Client: My target is a maltose acetyltransferase domain-containing protein from Lactiplantibacillus sp. 231-9, possibly just one domain of it.

Target sequence: MDEHTLDPTEFNKMKNGGWYDVADPEIARVMTQANQLTFKFNYGDQEMDPETVKQRLFGQADESNLVFGPIRMSTGINTFLGEGAMVNYDCDFMDHAKIEIGSRTLIGPRCQLITDYHPLHADSRQLGKMFTKPIKIGADCWRWRNHHGWRHAGKQNYRWCWCGRHPFLR

Starting minibinder, 69 residues: PEISEEEVLERAKEILKRIAGEDAEELTPKFKKAMKDIIEKNPDLSLEVLVEKQWEALHDILEEWFESQ

Folding the sequences together gives this model.
Amino acid sequence: MDEHTLDPTEFNKMKNGGWYDVADPEIARVMTQANQLTFKFNYGDQEMDPETVKQRLFGQADESNLVFGPIRMSTGINTFLGEGAMVNYDCDFMDHAKIEIGSRTLIGPRCQLITDYHPLHADSRQLGKMFTKPIKIGADCWRWRNHHGWRHAGKQNYRWCWCGRHPFLR
Amino acid sequence: PEISEEEVLERAKEILKRIAGEDAEELTPKFKKAMKDIIEKNPDLSLEVLVEKQWEALHDILEEWFESQ
Repeated sequence: MDEHTLDPTEFNKMKNGGWYDVADPEIARVMTQANQLTFKFNYGDQEMDPETVKQRLFGQADESNLVFGPIRMSTGINTFLGEGAMVNYDCDFMDHAKIEIGSRTLIGPRCQLITDYHPLHADSRQLGKMFTKPIKIGADCWRWRNHHGWRHAGKQNYRWCWCGRHPFLR
Repeated sequence: PEISEEEVLERAKEILKRIAGEDAEELTPKFKKAMKDIIEKNPDLSLEVLVEKQWEALHDILEEWFESQ
């Protein structure tokens, strides 16, 4: 069957932005694999060197990308690092939808990049659906601060993020 | 899960080398001084906040270097 004549899978709905079924088996399998790969990246593996783990974990990463662990990722395969992009330690990439980091962009330590949103009304959550928005950060952003600002303890979803002078958008 | 200041310095050196190449040699002492100044000027701040300020100082050092290119 031709992909552009089919209804999108729940995984592709999640990846590309929009409502998706949280109970989908493909999504669960992808997240389980990402969990295993992040453990190997953060703590090492007897048989797989760290560079190979990084390249399998991310949807796109190579030797030009300096990634300091620990890192937490929801899927890994939905995050794409441009050439020379860097990620500092203790970041949380909730990459249910696509996260694209432009070339030579530095993501500061302890940043949360969040693509997955809970409905504001409890009835929507009872329907088993959640909503995603992809994140795209432009090239040559290493000089930015995180334009969502620093949040105090107890607040979610921002930390320092070096990303040019333009606002960090959702 | 806090990072030590020694780890901050080591990781900052890697970043400086990748971005500034040979100029990292002159930028590293600037960053080390900034790290110490932050501690001395802020004796009551937690390690987490001090480290955040140190990363901000690295950003400022790189910004100044970039504009000088």

What is the site like?

Consultant: It is mostly loops, rich in aromatic side chains. The binder's first helix lies against target Leu66, Phe68 and Met86, and its third against Tyr89, Trp160 and Trp162. All structures and outcomes here are predicted by computer, with nothing measured.

Client: Does mutating the binder's glutamate 14 to aspartate and arginine 18 to methionine improve binding?

Consultant: No, predicted binding is worse. In the starting design, both first-helix residues rest against target Leu66, and Arg18 hydrogen-bonds to the Ser64 backbone. The variant has no reliable placement, and neither mutation can be singled out.

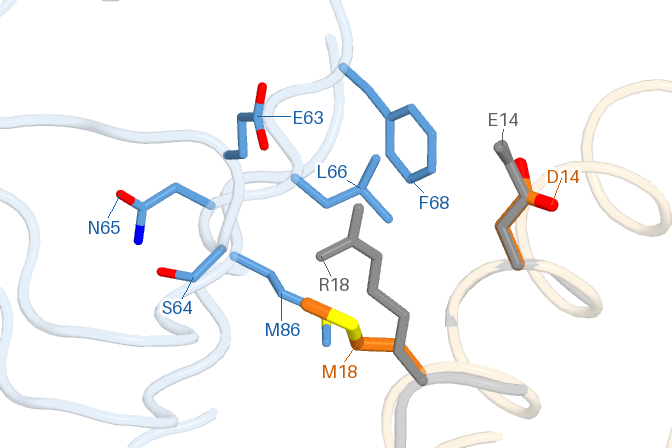
Glutamate 14 to aspartate and arginine 18 to methionine, overlaid on the earlier pose near Ser64, Leu66 and Phe68, with old side chains gray, new ones orange and target residues blue. Dashes in these pictures mark polar contacts in a single prediction; only those that persist from model to model count as bonds in the text.

Client: Consider proline 1 to serine with phenylalanine 66 to glutamine. Does that raise, lower or preserve binding?

Consultant: It raises predicted binding, making this the current lead. Position 1 loses its backbone hydrogen bond to target Arg110. On the third helix, Phe66 has no stable partner, whereas Gln66 meets target Asn157 and Tyr158 and hydrogen-bonds to the latter's backbone. That may explain the gain, though the mutations come together.

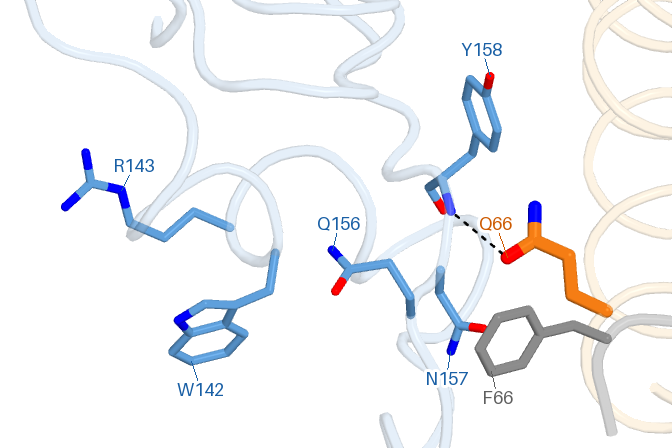
Phenylalanine 66 to glutamine, near target Asn157 and Tyr158.

Client: Imagine the current lead with arginine 11 to asparagine and glutamate 52 to aspartate. How does affinity compare?

Consultant: It is predicted to be lower. Asn11 adds a hydrogen bond to target Tyr89, and Asp52 a salt bridge to Arg110. But the binder shifts, and its Trp55 stops packing against Tyr89, so the new bonds may cost more than they bring.

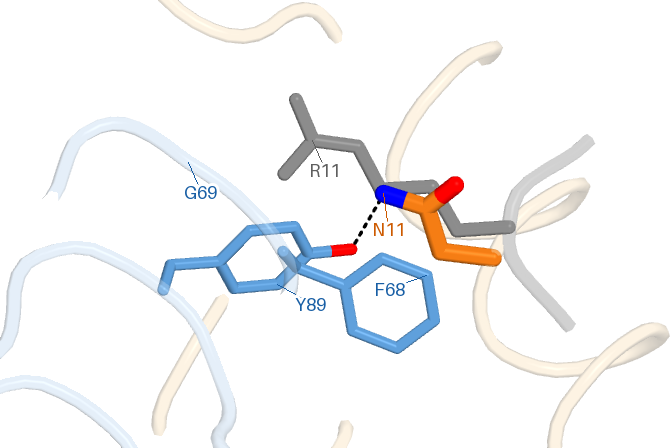
Arginine 11 to asparagine, near target Phe68 and Tyr89.

Client: Tell me plainly whether glutamate 48 to glutamine helps or harms.

Consultant: Neither, in the prediction, so the current lead stays. Either third-helix side chain only grazes target Arg110, which suggests the charge matters little here.

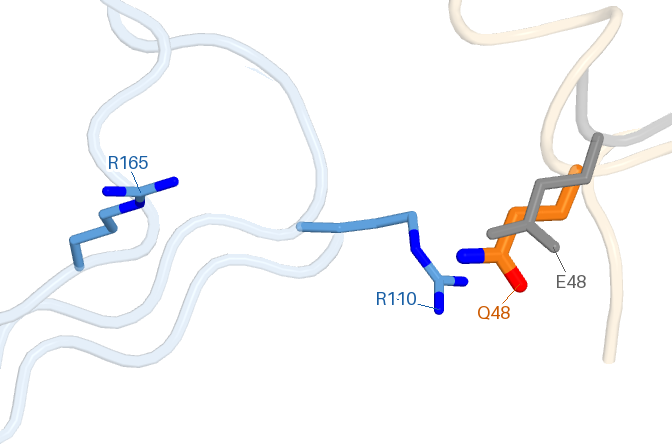
Glutamate 48 to glutamine, near target Arg110 and Arg165.

Client: Would arginine 11 to isoleucine be preferred over the current lead?

Consultant: Yes, it is expected to bind better, and this step carries forward. Both residues sit against target Phe68 and Tyr89, but a branched hydrocarbon probably suits those rings better than a flexible, charged chain. As the binder shifts, its Arg18 gains a hydrogen bond to target Ser64, while Gln66 loses hold of Tyr158.

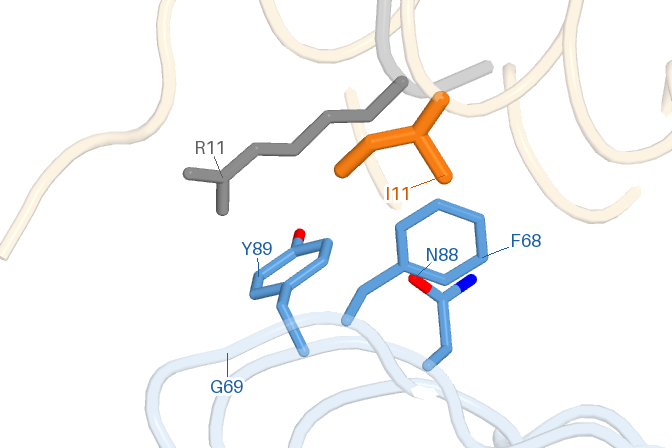
Arginine 11 to isoleucine, near target Phe68 and Tyr89.

Client: Do isoleucine 3 to phenylalanine and isoleucine 15 to tryptophan improve binding?

Consultant: No, modelled binding is far worse. Position 3, in the opening loop, still touches target Tyr89. Ile15 lies against Phe68 and Met86, but Trp15 leaves Phe68 and reaches Asn88, Leu106 and Trp160. Its bulk may displace the first helix, though Phe3 could contribute.

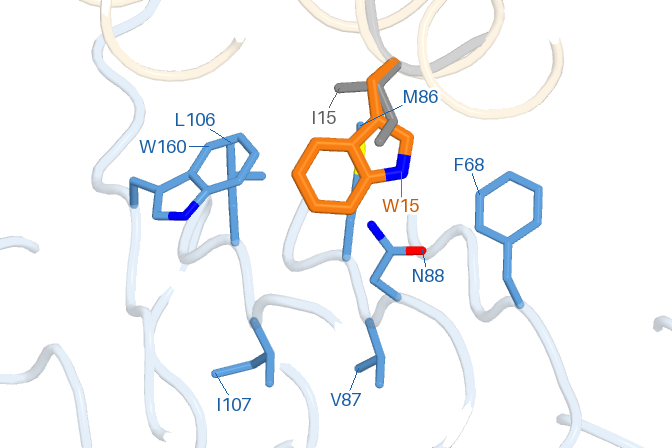
Isoleucine 15 to tryptophan near target Phe68, Met86 and Leu106, with the old binder overlaid on the new pose.

Client: Consider isoleucine 11 to glutamine. What happens to binding?

Consultant: It falls sharply in the prediction. Gln11 keeps target Phe68 but loses Tyr89, and the binder moves. A polar amide seems a poor replacement for hydrocarbon against these rings.

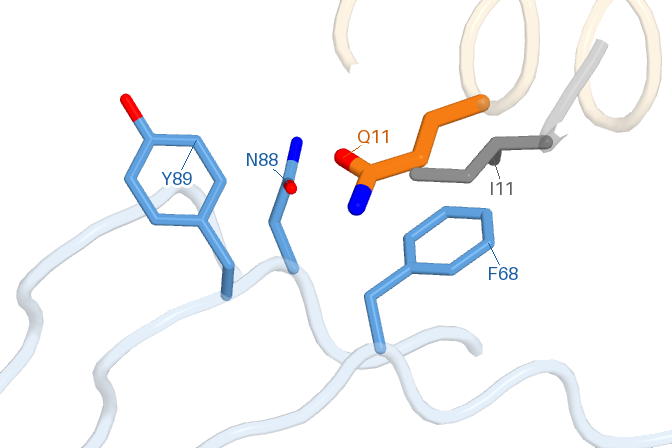
Isoleucine 11 to glutamine, near target Phe68 and Tyr89.

Client: Imagine isoleucine 3 to leucine with glutamate 52 to arginine. How does affinity compare?

Consultant: Predicted affinity is comparable, so neither is kept. Leu3 preserves the contact with target Tyr89. Arg52 hydrogen-bonds to the target's Cys163 backbone, where Glu52 has no consistent partner, and binder Glu2 gains a salt bridge to Arg110. The contacts don't explain why these additions bring no gain.

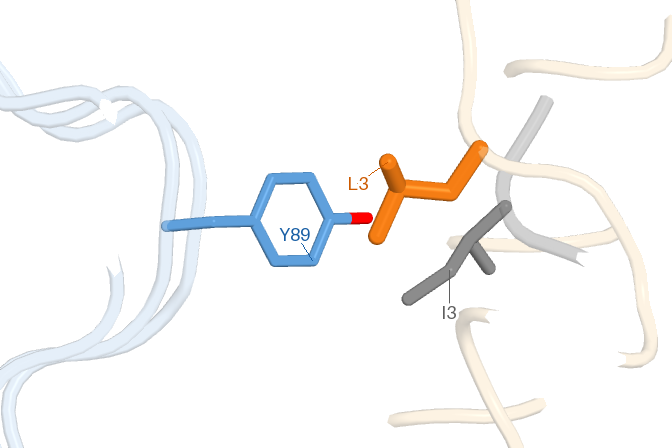
Isoleucine 3 to leucine, near target Tyr89.

Client: Plainly, do arginine 18 to tyrosine and glutamate 52 to histidine help or harm?

Consultant: Together they harm predicted binding. Arg18 hydrogen-bonds to the backbones of target Glu63 and Ser64, while Tyr18 keeps only the Ser64 bond. The lost bond may outweigh new packing, Tyr18 on target Tyr158 and His52 on Trp162, but the effects are entangled.

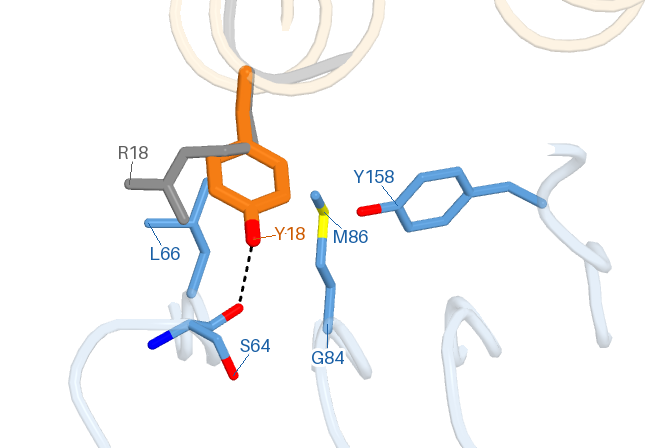
Arginine 18 to tyrosine near target Ser64, Leu66 and Tyr158, with the old binder overlaid on the new pose.

Client: Would isoleucine 19 to phenylalanine be preferred?

Consultant: No, the current lead is predicted to bind far better. Phe19 keeps isoleucine's contact with target Met86 and adds Gly164, but the binder is repositioned. The ring is probably too bulky for this first-helix spot.

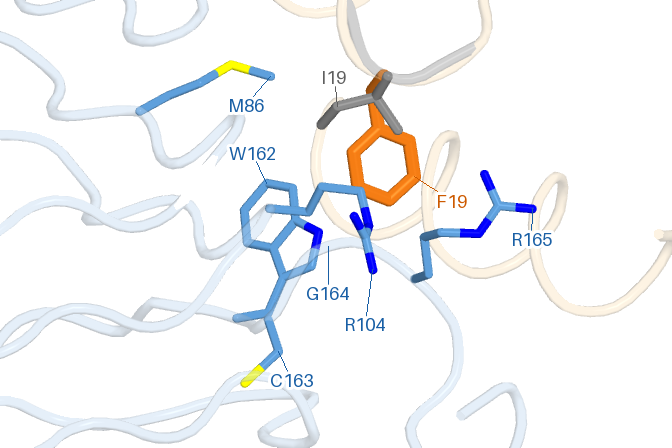
Isoleucine 19 to phenylalanine near target Met86 and Gly164, with the old binder overlaid on the new pose.

Client: Do glutamate 52 to asparagine and leucine 58 to phenylalanine improve binding?

Consultant: Yes, by prediction, and this becomes the current lead. Both third-helix positions go from little contact to packing, Asn52 against target Trp162 and Phe58 against Trp160. Binder Trp55 also gains both tryptophans. Covering these broad rings plausibly helps, though the credit can't be divided.

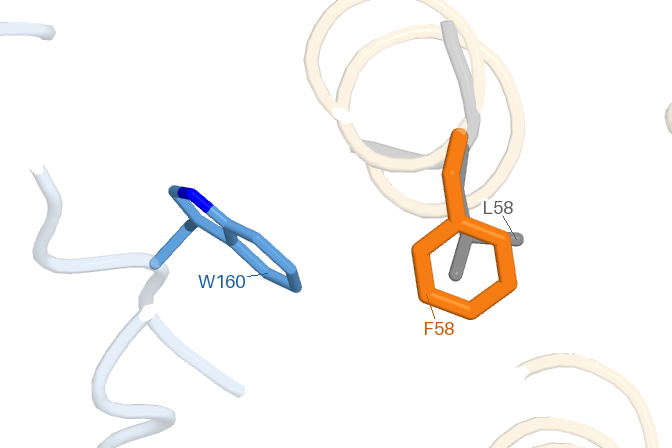
Leucine 58 to phenylalanine near target Trp160, with the old binder overlaid on the new pose.

Client: Consider glutamine 66 to valine. Is binding raised, lowered or preserved?

Consultant: Lowered, in the model. Gln66 contacts target Asn157 and Tyr158, hydrogen-bonding to the latter's backbone, while Val66 reaches only Gln156. Like the original phenylalanine, valine has no polar group, which may be what this loop needs.

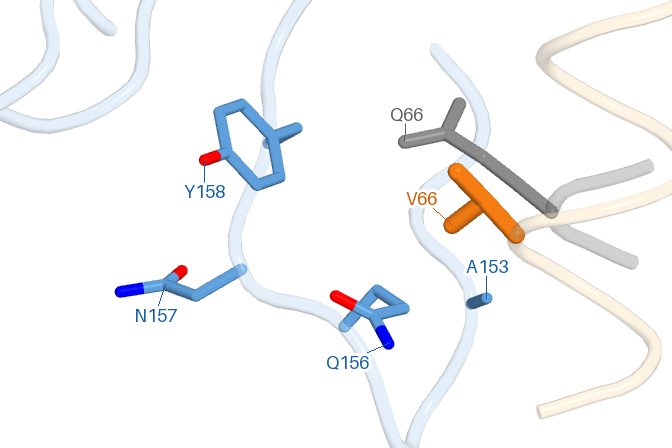
Glutamine 66 to valine, near target Gln156, Asn157 and Tyr158.

Client: Imagine isoleucine 15 to proline with arginine 18 to isoleucine. Where does affinity stand?

Consultant: Far lower in the prediction, with no dependable binding position. The original pair covers target Leu66, Phe68 and Met86. Proline tends to break helices, and isoleucine can't make arginine's hydrogen bonds, so either could be responsible.

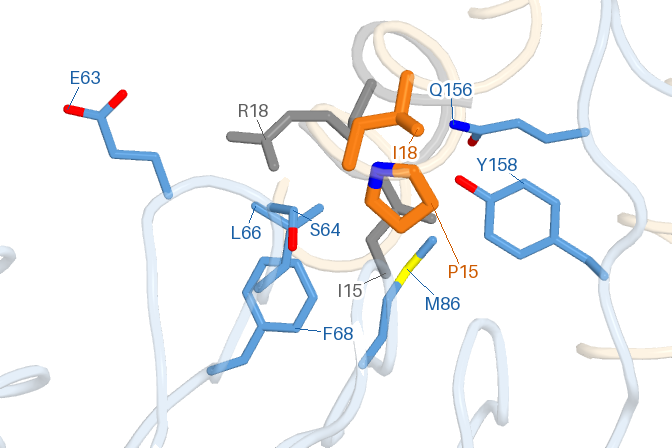
Isoleucine 15 to proline and arginine 18 to isoleucine, near target Ser64, Phe68 and Met86.

Client: Tell me whether valine 51 to lysine with glutamate 56 to alanine helps or harms.

Consultant: It harms predicted binding badly, leaving the placement uncertain. On the current lead's third helix, Val51 brushes target Tyr89 and Glu56 leans on Trp162. Lysine may crowd the interface, or alanine may be too short to reach.

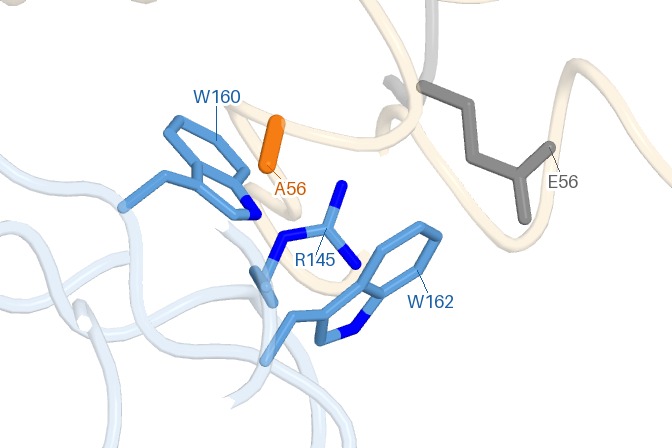
Glutamate 56 to alanine, overlaid on the earlier pose near target Arg145, Trp160 and Trp162.

Client: Would glutamate 14 to tyrosine be preferred?

Consultant: No, the current lead is expected to bind better. Glu14 lies against target Leu66 and Phe68, while Tyr14 retains only Phe68. The rigid ring may be unable to follow both.

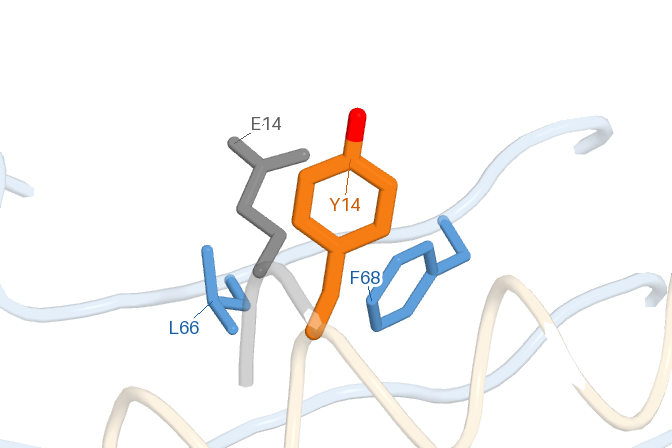
Glutamate 14 to tyrosine, near target Leu66 and Phe68.

Client: Does arginine 18 to aspartate improve binding?

Consultant: No, predicted binding is far worse, and no trustworthy arrangement emerges. Arg18 stretches across target Leu66 and Met86 and hydrogen-bonds to the Glu63 and Ser64 backbones. Short, negative aspartate probably can neither span that patch nor donate those bonds.

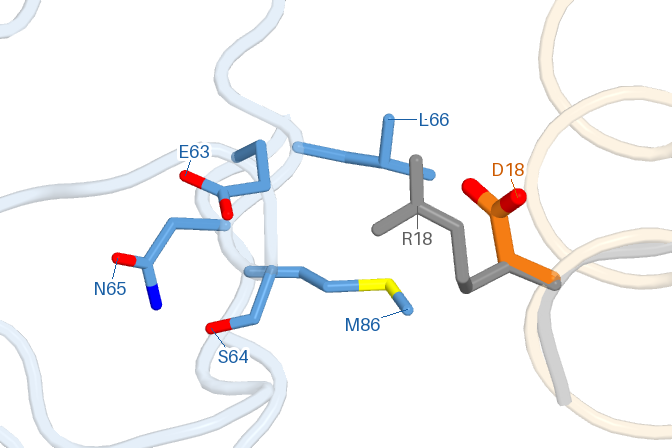
Arginine 18 to aspartate, overlaid on the earlier pose near target Glu63, Ser64 and Leu66.

Client: Which design is best overall?

Consultant: The current lead, carrying Ser1, Ile11, Asn52, Phe58 and Gln66. It is predicted to bind far better than the start, with a confidently modelled interface.

Its sequence: SEISEEEVLEIAKEILKRIAGEDAEELTPKFKKAMKDIIEKNPDLSLEVLVNKQWEAFHDILEEWQESQ

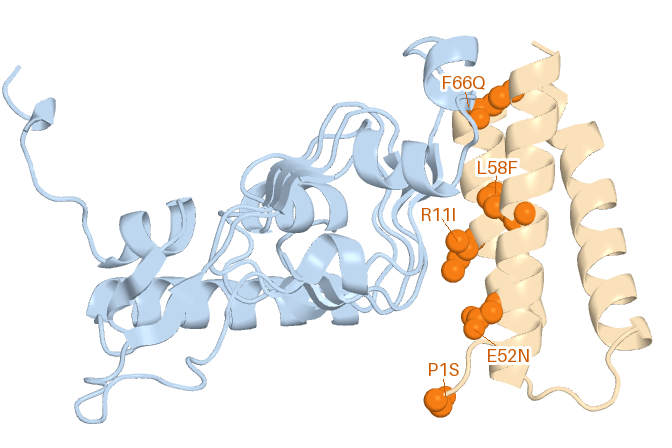
The final complex, with the target pale blue, the binder pale orange and the side chains that differ from the start as orange spheres.

Client: So what does this target want?

Consultant: On the binder's first helix, the predictions favor medium-sized hydrophobic residues, with isoleucine at 11, 15 and 19 covering target Phe68, Tyr89, Met86 and Leu106. They also favor glutamate at 14 against Leu66, and a long hydrogen-bond donor, arginine, at 18.

On the third helix, they favor binder Trp55 and Phe58, flanked by Asn52, Glu56 and His59, against the target's Trp160 and Trp162, although none of these is mutated alone. Glutamine suits position 66, where it can bond to the target's Tyr158 backbone.

They disfavor polar amides at 11, rings at 14 and 19, and replacing Arg18. Tryptophan and proline at 15 are suspect, though each appears only in a pair. Extra hydrogen bonds or salt bridges don't by themselves improve predicted binding.